# Mutating a minibinder against a DUF3168 domain-containing protein

The target was a DUF3168 domain-containing protein from the Telluria group, possibly a single domain of it. The surface covered by the binder combined strand residues, among them Phe59, Gln61, Gln106, Asp134 and Phe136, with a loop running from Asn51 to Gly58. Other loops contributed two arginines, Arg94 and Arg109.

Target sequence: MTDPIINIRDALEEALASVDPAIDIVHQGEGYEPLPDRPYCEAYLLPGQPNNATVGAGFYQEQGIFQVTLKYPDGIGTLECATRAGLLRALFKRGATFSSGGVDVQIDRTPELSAGSSEDGHWRQDVRIRWHADIFT

Starting minibinder, 66 residues: QDYYIILLRDGDAFLVPASEADEFARRHDVLAEPYKERNPNEPDDLPYLRAQAEELSRKAKAHLAQ

Folding the sequences together gives this model.
């Protein structure tokens, strides 16, 4: 009896981990000591308010953002980060579906890219992925 | 033009223009309140949205048959 949020997290994080070439992934709530010349990303599941609960109908829609914060070493230009962002936007394209534990997660929009910025020796750029999952109870 | 997908209690789902969604929901026996078009800032892709409504209907009808 797993809460759908856990299945949603698993589906999206498994998809993120499938990207080739691999990158270190820091999952929400994990400790990580960044190395100054090693790229990594941080993954955050940001659930929003569920849509369309109805009394006695056995349906609601989870929705939210899956944020992947890319961190690339400063001083090497931004092409590698932008290339990684492109891989993520292709994987999490509008309409893509990822499943875990009987829960199907669908991507709602082409993922948004933040403006990049330098942060503590790394170039940071966020990829924000909007998703929903239809839950029948 | 923005669209909503509205799911009815019998498991049928409809793609409804946003300007008509509240009236549609009031006049029908909805299973869920209308919810937002999934990609309001992307080019309008009616075939994609129709396919999405059909998929939702199939899932809803499968659930109701249990």
């Amino acid at each position: 009896m797993t809460d759908p949020i856990i299945n949603i997290r698993d589906a999206l994080e498994e998809a993120l981990a499938s990207v080739d070439p691999a990158i270190d992934i820091v999952h929400q709530g994990e400790g990580y000591e960044p190395l100054p010349d090693r790229p990594y990303c941080e993954a955050y599941l940001l659930p929003g308010q569920p849509n369309n609960a109805t009394v006695g109908a056995g349906f609601y829609q989870e929705q939210g953002i899956f944020q992947v914060t890319l961190k690339y070493p400063d001083g090497i230009g931004t092409l590698e980060c932008a290339t990684r962002a492109g891989l993520l936007r292709a994987l999490f394209k509008r309409g893509a579906t990822f499943s875990s534990g009987g829960v199907d997660v669908q991507i709602d929009r082409t993922p948004e890219l933040s403006a990049g910025s330098s942060e503590d020796g790394h170039w940071r750029q966020d990829v924000r992925i909007r998703w929903h999952a239809d839950i029948f109870t | 033009q923005d669209y909503y997908i509205i799911l009815l209690r019998d498991g049928d789902a409809f793609l409804v223009p946003a300007s008509e969604a509240d009236e549609f929901a009031r006049r029908h026996d909805v299973l869920a309140e209308p919810y937002k078009e999934r990609n309001p800032n992307e080019p309008d892709d009616l075939p994609y949205l129709r396919a999405q409504a059909e998929e939702l209907s199939r899932k809803a009808k499968a659930h109701l048959a249990q």

All structures and binding outcomes described here were computed predictions, and none was measured. Each step introduced mutations into the template, meaning the best design up to that point, and was judged against it. Mutations always refer to the binder.

## Step 1: p.Pro34Leu

The mutation p.Pro34Leu, in the third strand, had a large positive predicted effect. The starting design could not be placed reliably on the target, whereas the mutant settled with Leu34 against target Phe59 and Gln61. Leucine offers a longer hydrophobic side chain and restores the backbone NH that proline lacks, and either may have helped the strand dock. This design became the template.

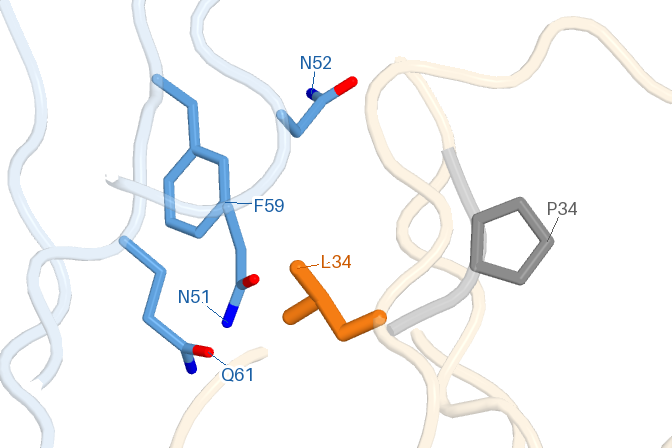
The p.Pro34Leu site, with the old side chain in gray, the new one in orange, and target Asn51, Asn52, Phe59 and Gln61 in blue. Here and below, any dashes link polar atoms that lie close in one sampled model; some don't hold up in repeat predictions, and the text doesn't count them.

## Step 2: p.Leu56Asp

In the second helix, p.Leu56Asp was predicted to be strongly negative. Leu56 had rested against target Phe59, Asp134 and Phe136, and with aspartate no dependable binding mode remained. A carboxylate was probably costly to bury beside two aromatic rings and another acid.

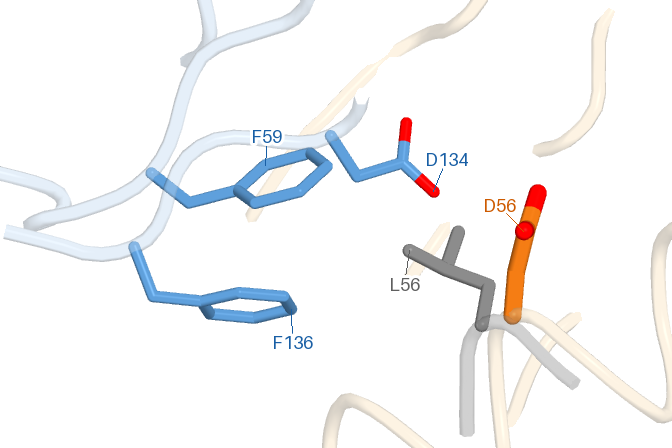
The p.Leu56Asp site with target Phe59, Asp134 and Phe136.

## Step 3: p.Leu31Phe, p.Tyr48Glu and p.Gln52Leu

Together, p.Leu31Phe, p.Tyr48Glu and p.Gln52Leu had a large negative predicted effect. In the template, Leu31 had touched target Ala57 and Phe59, Tyr48 had lain on target Arg94 and Gly95, and Gln52 had met target His132. The mutant's placement was uncertain. With three contacting residues changed at once, none could be singled out.

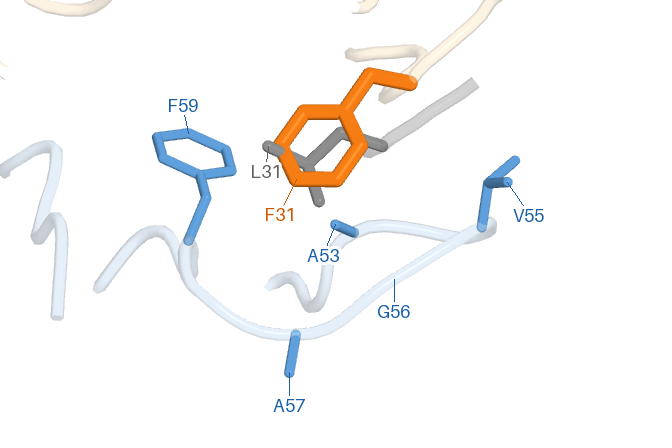
The p.Leu31Phe site with target Ala53, Val55, Gly56, Ala57 and Phe59.

## Step 4: p.Ala32Tyr and p.Asn39Arg

The predicted effect of p.Ala32Tyr with p.Asn39Arg was strongly negative. Ala32 had sat against target Phe59 and Asn39 against target Arg109, but the mutant formed no convincing complex. Tyrosine may have been too bulky, or the new arginine may have repelled the target's.

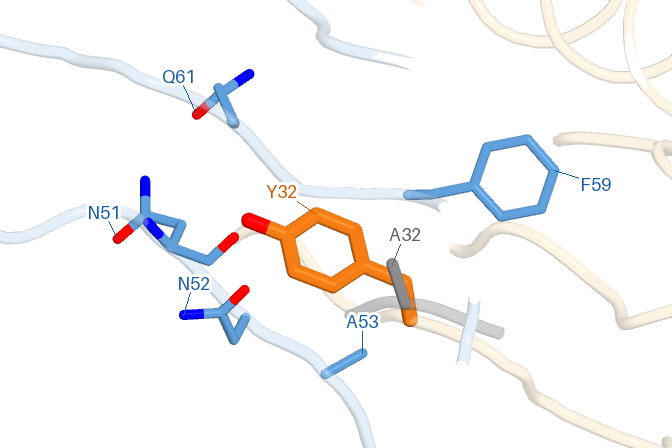
The p.Ala32Tyr site with target Asn51, Asn52, Ala53, Phe59 and Gln61.

## Step 5: p.Glu33Leu, p.Arg50Gln and p.Ala60Ser

Combining p.Glu33Leu, p.Arg50Gln and p.Ala60Ser gave a positive predicted effect. Glu33 had made no lasting contact, while Leu33 formed a backbone-to-backbone hydrogen bond with target Ala53. In the helix, position 50 stayed off the interface and position 60 stayed against target Phe136. Elsewhere, binder Glu37 gained a salt bridge and a backbone hydrogen bond to target Arg109, although binder Asp45 lost its salt bridge to target Arg94.

Leucine may have helped the strand align with the target loop, but its contribution was not isolated. All three mutations were carried forward.

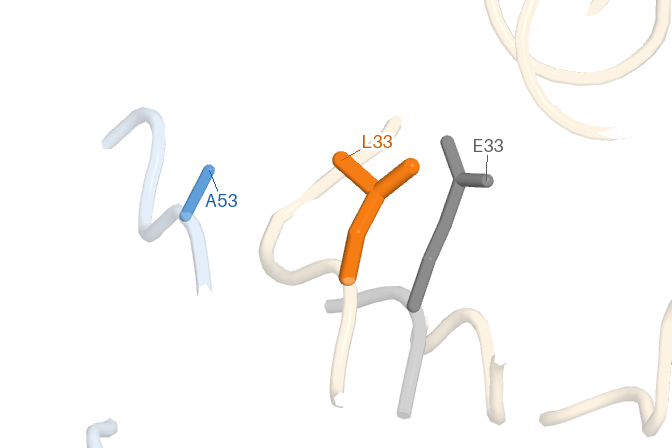
The p.Glu33Leu site with target Ala53.

## Step 6: p.Asp45Thr

For p.Asp45Thr, in the second helix, the prediction was negative. Both residues only grazed target Arg94, so direct contacts explained little. Hydrogen bonds from binder Lys36, Glu37 and Tyr48 disappeared, suggesting a shifted fit, and the acid's longer-range attraction to the arginine may also have mattered.

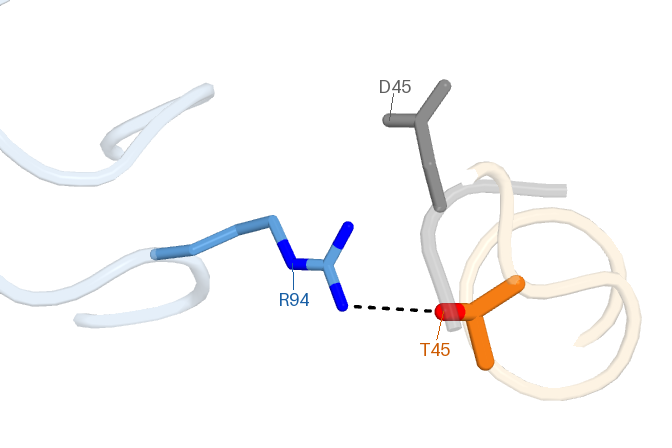
The p.Asp45Thr site with target Arg94.

## Step 7: p.Leu34Glu and p.Leu56Ile

A large negative predicted effect followed p.Leu34Glu with p.Leu56Ile. Leu34 had nestled among target Asn52, Phe59 and Gln61. Glutamate still touched Phe59 and hydrogen-bonded to Gln61, but brought its charge close to target Asp134. At binder position 56, isoleucine kept the contact with Asp134 and lost that with Phe59. Repulsion and poorer coverage of the ring were both plausible causes.

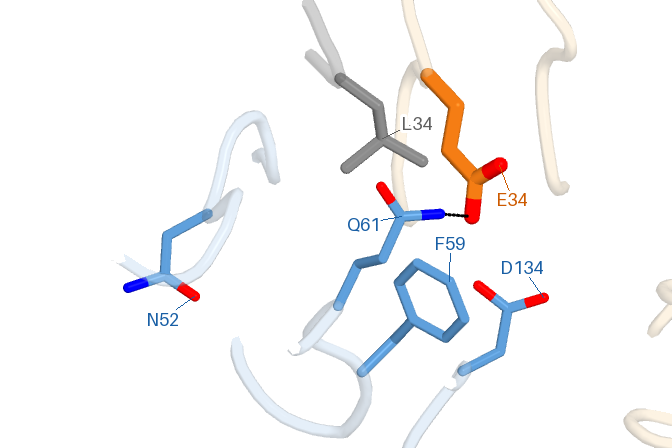
The p.Leu34Glu site with target Asn52, Phe59, Gln61 and Asp134.

## Step 8: p.Ala32Val

On its own, p.Ala32Val had a strongly negative predicted effect. Valine retained alanine's contact with target Phe59 and added target Ala53. However, binder Leu31 came off Phe59, and binder Lys36 and Glu37 lost hydrogen bonds. Even a little extra bulk apparently displaced the strand, showing that a local gain in contact can accompany a poorer interface.

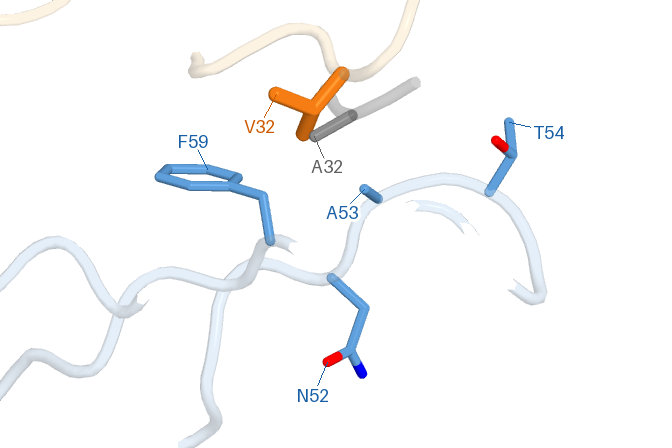
The p.Ala32Val site with target Asn52, Ala53, Thr54 and Phe59.

## Step 9: p.Leu34Ala and p.Gln52Met

The pair p.Leu34Ala and p.Gln52Met came out strongly negative in the prediction. Ala34 touched only target Asn51, giving up Asn52, Phe59 and Gln61. Met52 lay against target His132, replacing glutamine's hydrogen bond to target Asp108. Either the lost packing or the lost polar contact could have been responsible.

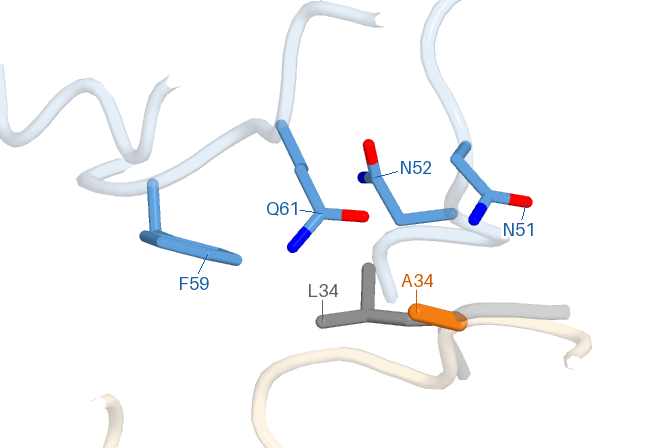
The p.Leu34Ala site with target Asn51, Asn52, Phe59 and Gln61.

## Step 10: p.Leu34Val

The predicted effect of p.Leu34Val was negative. Valine kept all of leucine's partners and added target Asn51, yet binder Glu37 lost its bonds to target Arg109, and binder Tyr48 its hydrogen bond to target Gly95. Perhaps the binder had to shift for the shorter side chain to reach the same surface.

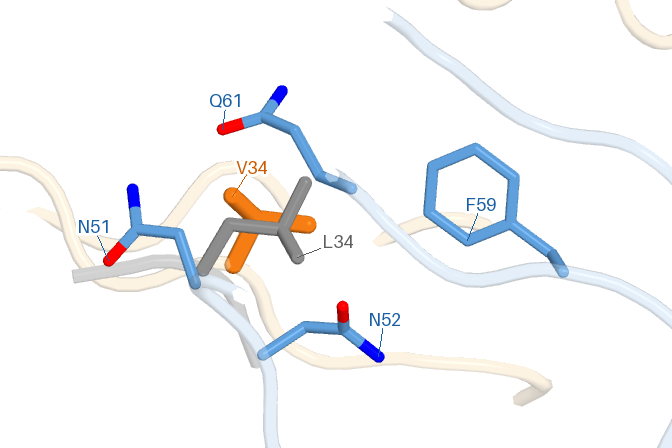
The p.Leu34Val site with target Asn51, Asn52, Phe59 and Gln61.

## Step 11: p.Asp44Gly and p.Ala51Ser

Introducing p.Asp44Gly and p.Ala51Ser had a positive predicted effect. Asp44, in the loop before the second helix, had only brushed target Arg94. Gly44 made no steady contact, nor did either residue at helix position 51.

The gains lay nearby: binder Asn39 and Glu42 engaged target Arg109, and binder Asp45 recovered its salt bridge with target Arg94, while some hydrogen bonds involving backbone atoms were lost. Glycine's flexibility may have let the loop settle differently, though a role for serine could not be excluded. Both mutations entered the template.

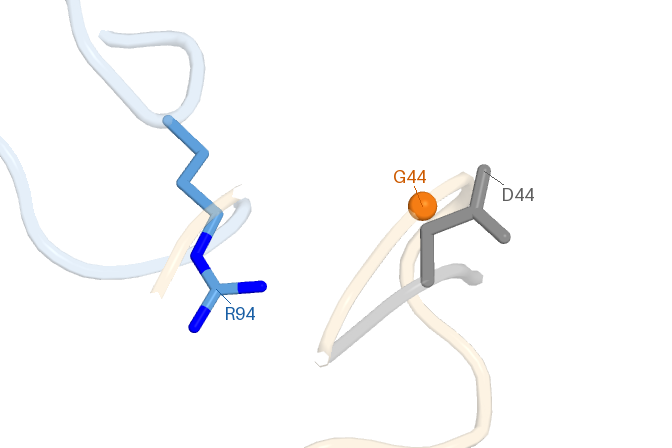
The p.Asp44Gly site with target Arg94.

## Step 12: p.Ala32Pro

With p.Ala32Pro, the predicted effect was large and negative. Proline contacted target Ala53 and Thr54 instead of Phe59, and the backbone hydrogen bond between binder Leu33 and target Ala53 vanished. Like valine, proline probably did not fit the space alanine occupied, and its ring may also have distorted the strand.

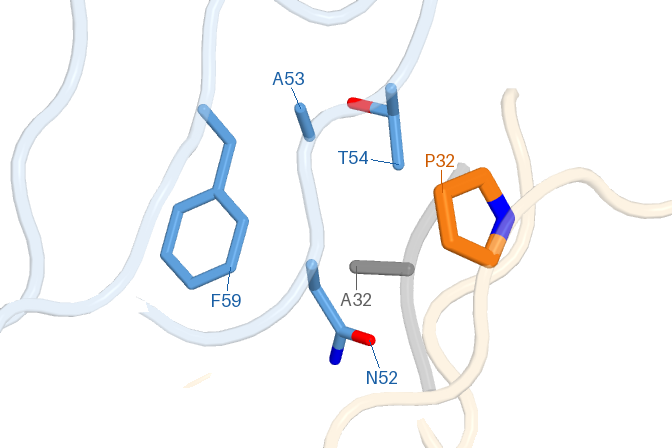
The p.Ala32Pro site with target Asn52, Ala53, Thr54 and Phe59.

## Step 13: p.Tyr35His

Further along the strand, p.Tyr35His was predicted to be strongly negative. Tyr35 had leaned on target Asn51 and made a backbone hydrogen bond to target Asn52, whereas histidine scarcely reached either. The larger ring likely helped hold this end of the strand against the loop.

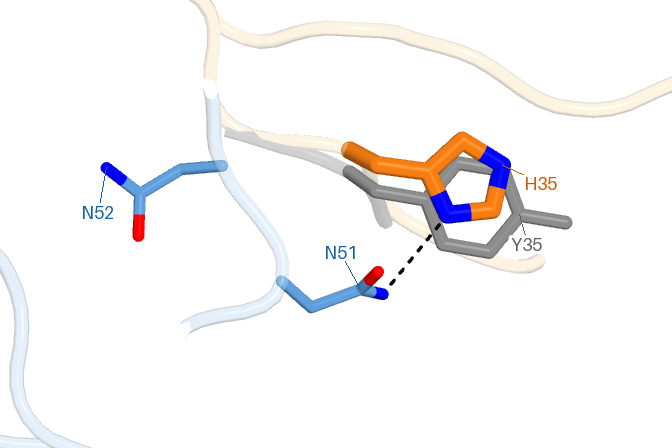
The p.Tyr35His site with target Asn51 and Asn52.

## Step 14: p.Tyr35His and p.Glu42Tyr

Pairing p.Tyr35His with p.Glu42Tyr produced a large negative predicted effect. His35 had no stable partner. Glu42 had lain against target Arg94 and Arg109 and hydrogen-bonded to target Thr110, but tyrosine kept only Arg94. Because p.Tyr35His was already damaging alone, the cost of Tyr42 remained unclear.

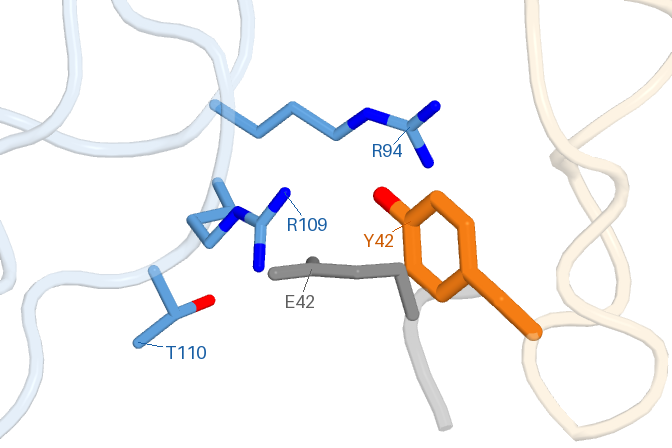
The p.Glu42Tyr site with target Arg94, Arg109 and Thr110.

## Step 15: p.Leu31Glu, p.Leu33Glu and p.Glu37Tyr

The prediction for p.Leu31Glu, p.Leu33Glu and p.Glu37Tyr was strongly negative. The two leucines had paired their backbones with target Val55 and Ala53. Glu31 instead contacted target Thr54, Ala57 and Gly58, while Glu33 merely skimmed target Asn52. Tyr37 made a backbone hydrogen bond to target Arg109 in place of the salt bridge. The strand seemed to have slipped, though no single mutation could be blamed.

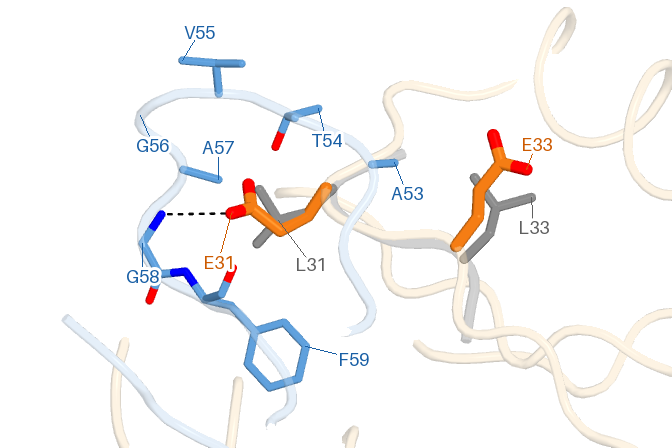
The p.Leu31Glu and p.Leu33Glu sites with target residues Ala53 through Phe59.

## Step 16: p.Glu42His and p.Lys59Leu

The mutations p.Glu42His and p.Lys59Leu had a large negative predicted effect. His42 lost glutamate's contacts with target Arg94, Arg109 and Thr110. Leu59 stayed on target Phe136 but could not replace lysine's salt bridge to target Asp134. Each mutation removed a charge complementary to the target, so both may have contributed.

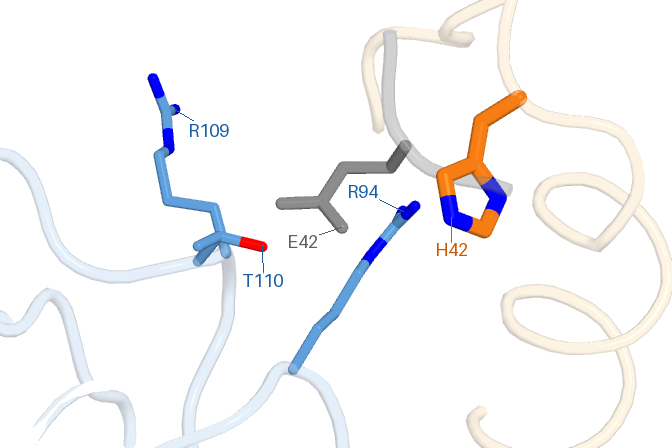
The p.Glu42His site with target Arg94, Arg109 and Thr110.

## The resulting design

The best design was the template from step 11, carrying p.Glu33Leu, p.Pro34Leu, p.Asp44Gly, p.Arg50Gln, p.Ala51Ser and p.Ala60Ser. Relative to the start, their combined predicted effect was strongly positive, and the interface was modelled with confidence.

Final sequence: QDYYIILLRDGDAFLVPASEADEFARRHDVLALLYKERNPNEPGDLPYLQSQAEELSRKSKAHLAQ

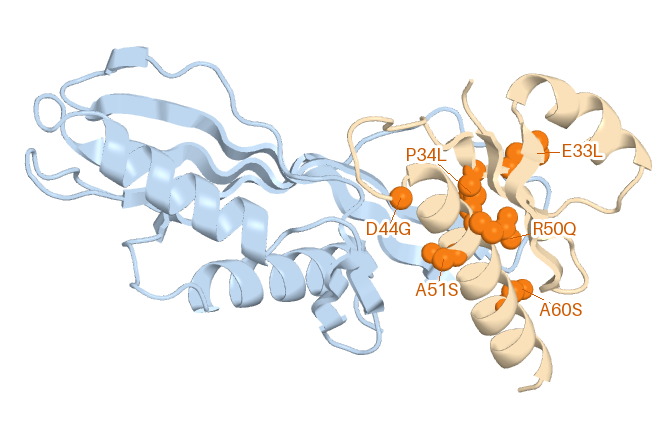
The final complex, with the target in pale blue, the binder in pale orange, and side chains that differ from the start as orange spheres.

## What this target wants from a binder

The predictions favored a binder strand laid along the target loop, with Leu31 and Leu33 pairing through their backbones and Tyr35 resting on target Asn51. Target Phe59 was the hydrophobic centre, covered by binder Leu7, Ala32, Leu34 and Leu56. Among the residues tried, small alanine did best at position 32, and leucine at positions 34 and 56.

Around that centre, the favored design matched the target's charges. Binder Glu37, Glu42 and Asp45 faced target Arg109 and Arg94, and binder Lys59 paired with target Asp134. Along the binder helix, Tyr48 and Gln52 hydrogen-bonded to target Gln106, while Lys59, Ser60 and His63 covered target Phe136.

The predictions argued against a larger residue at binder position 32, proline at 32 or 34, histidine at 35, threonine at 45 and aspartate at 56. On weaker evidence from combined mutations, they also discouraged acids at 31, 33 and 34, and removing the charges at 37, 42 and 59.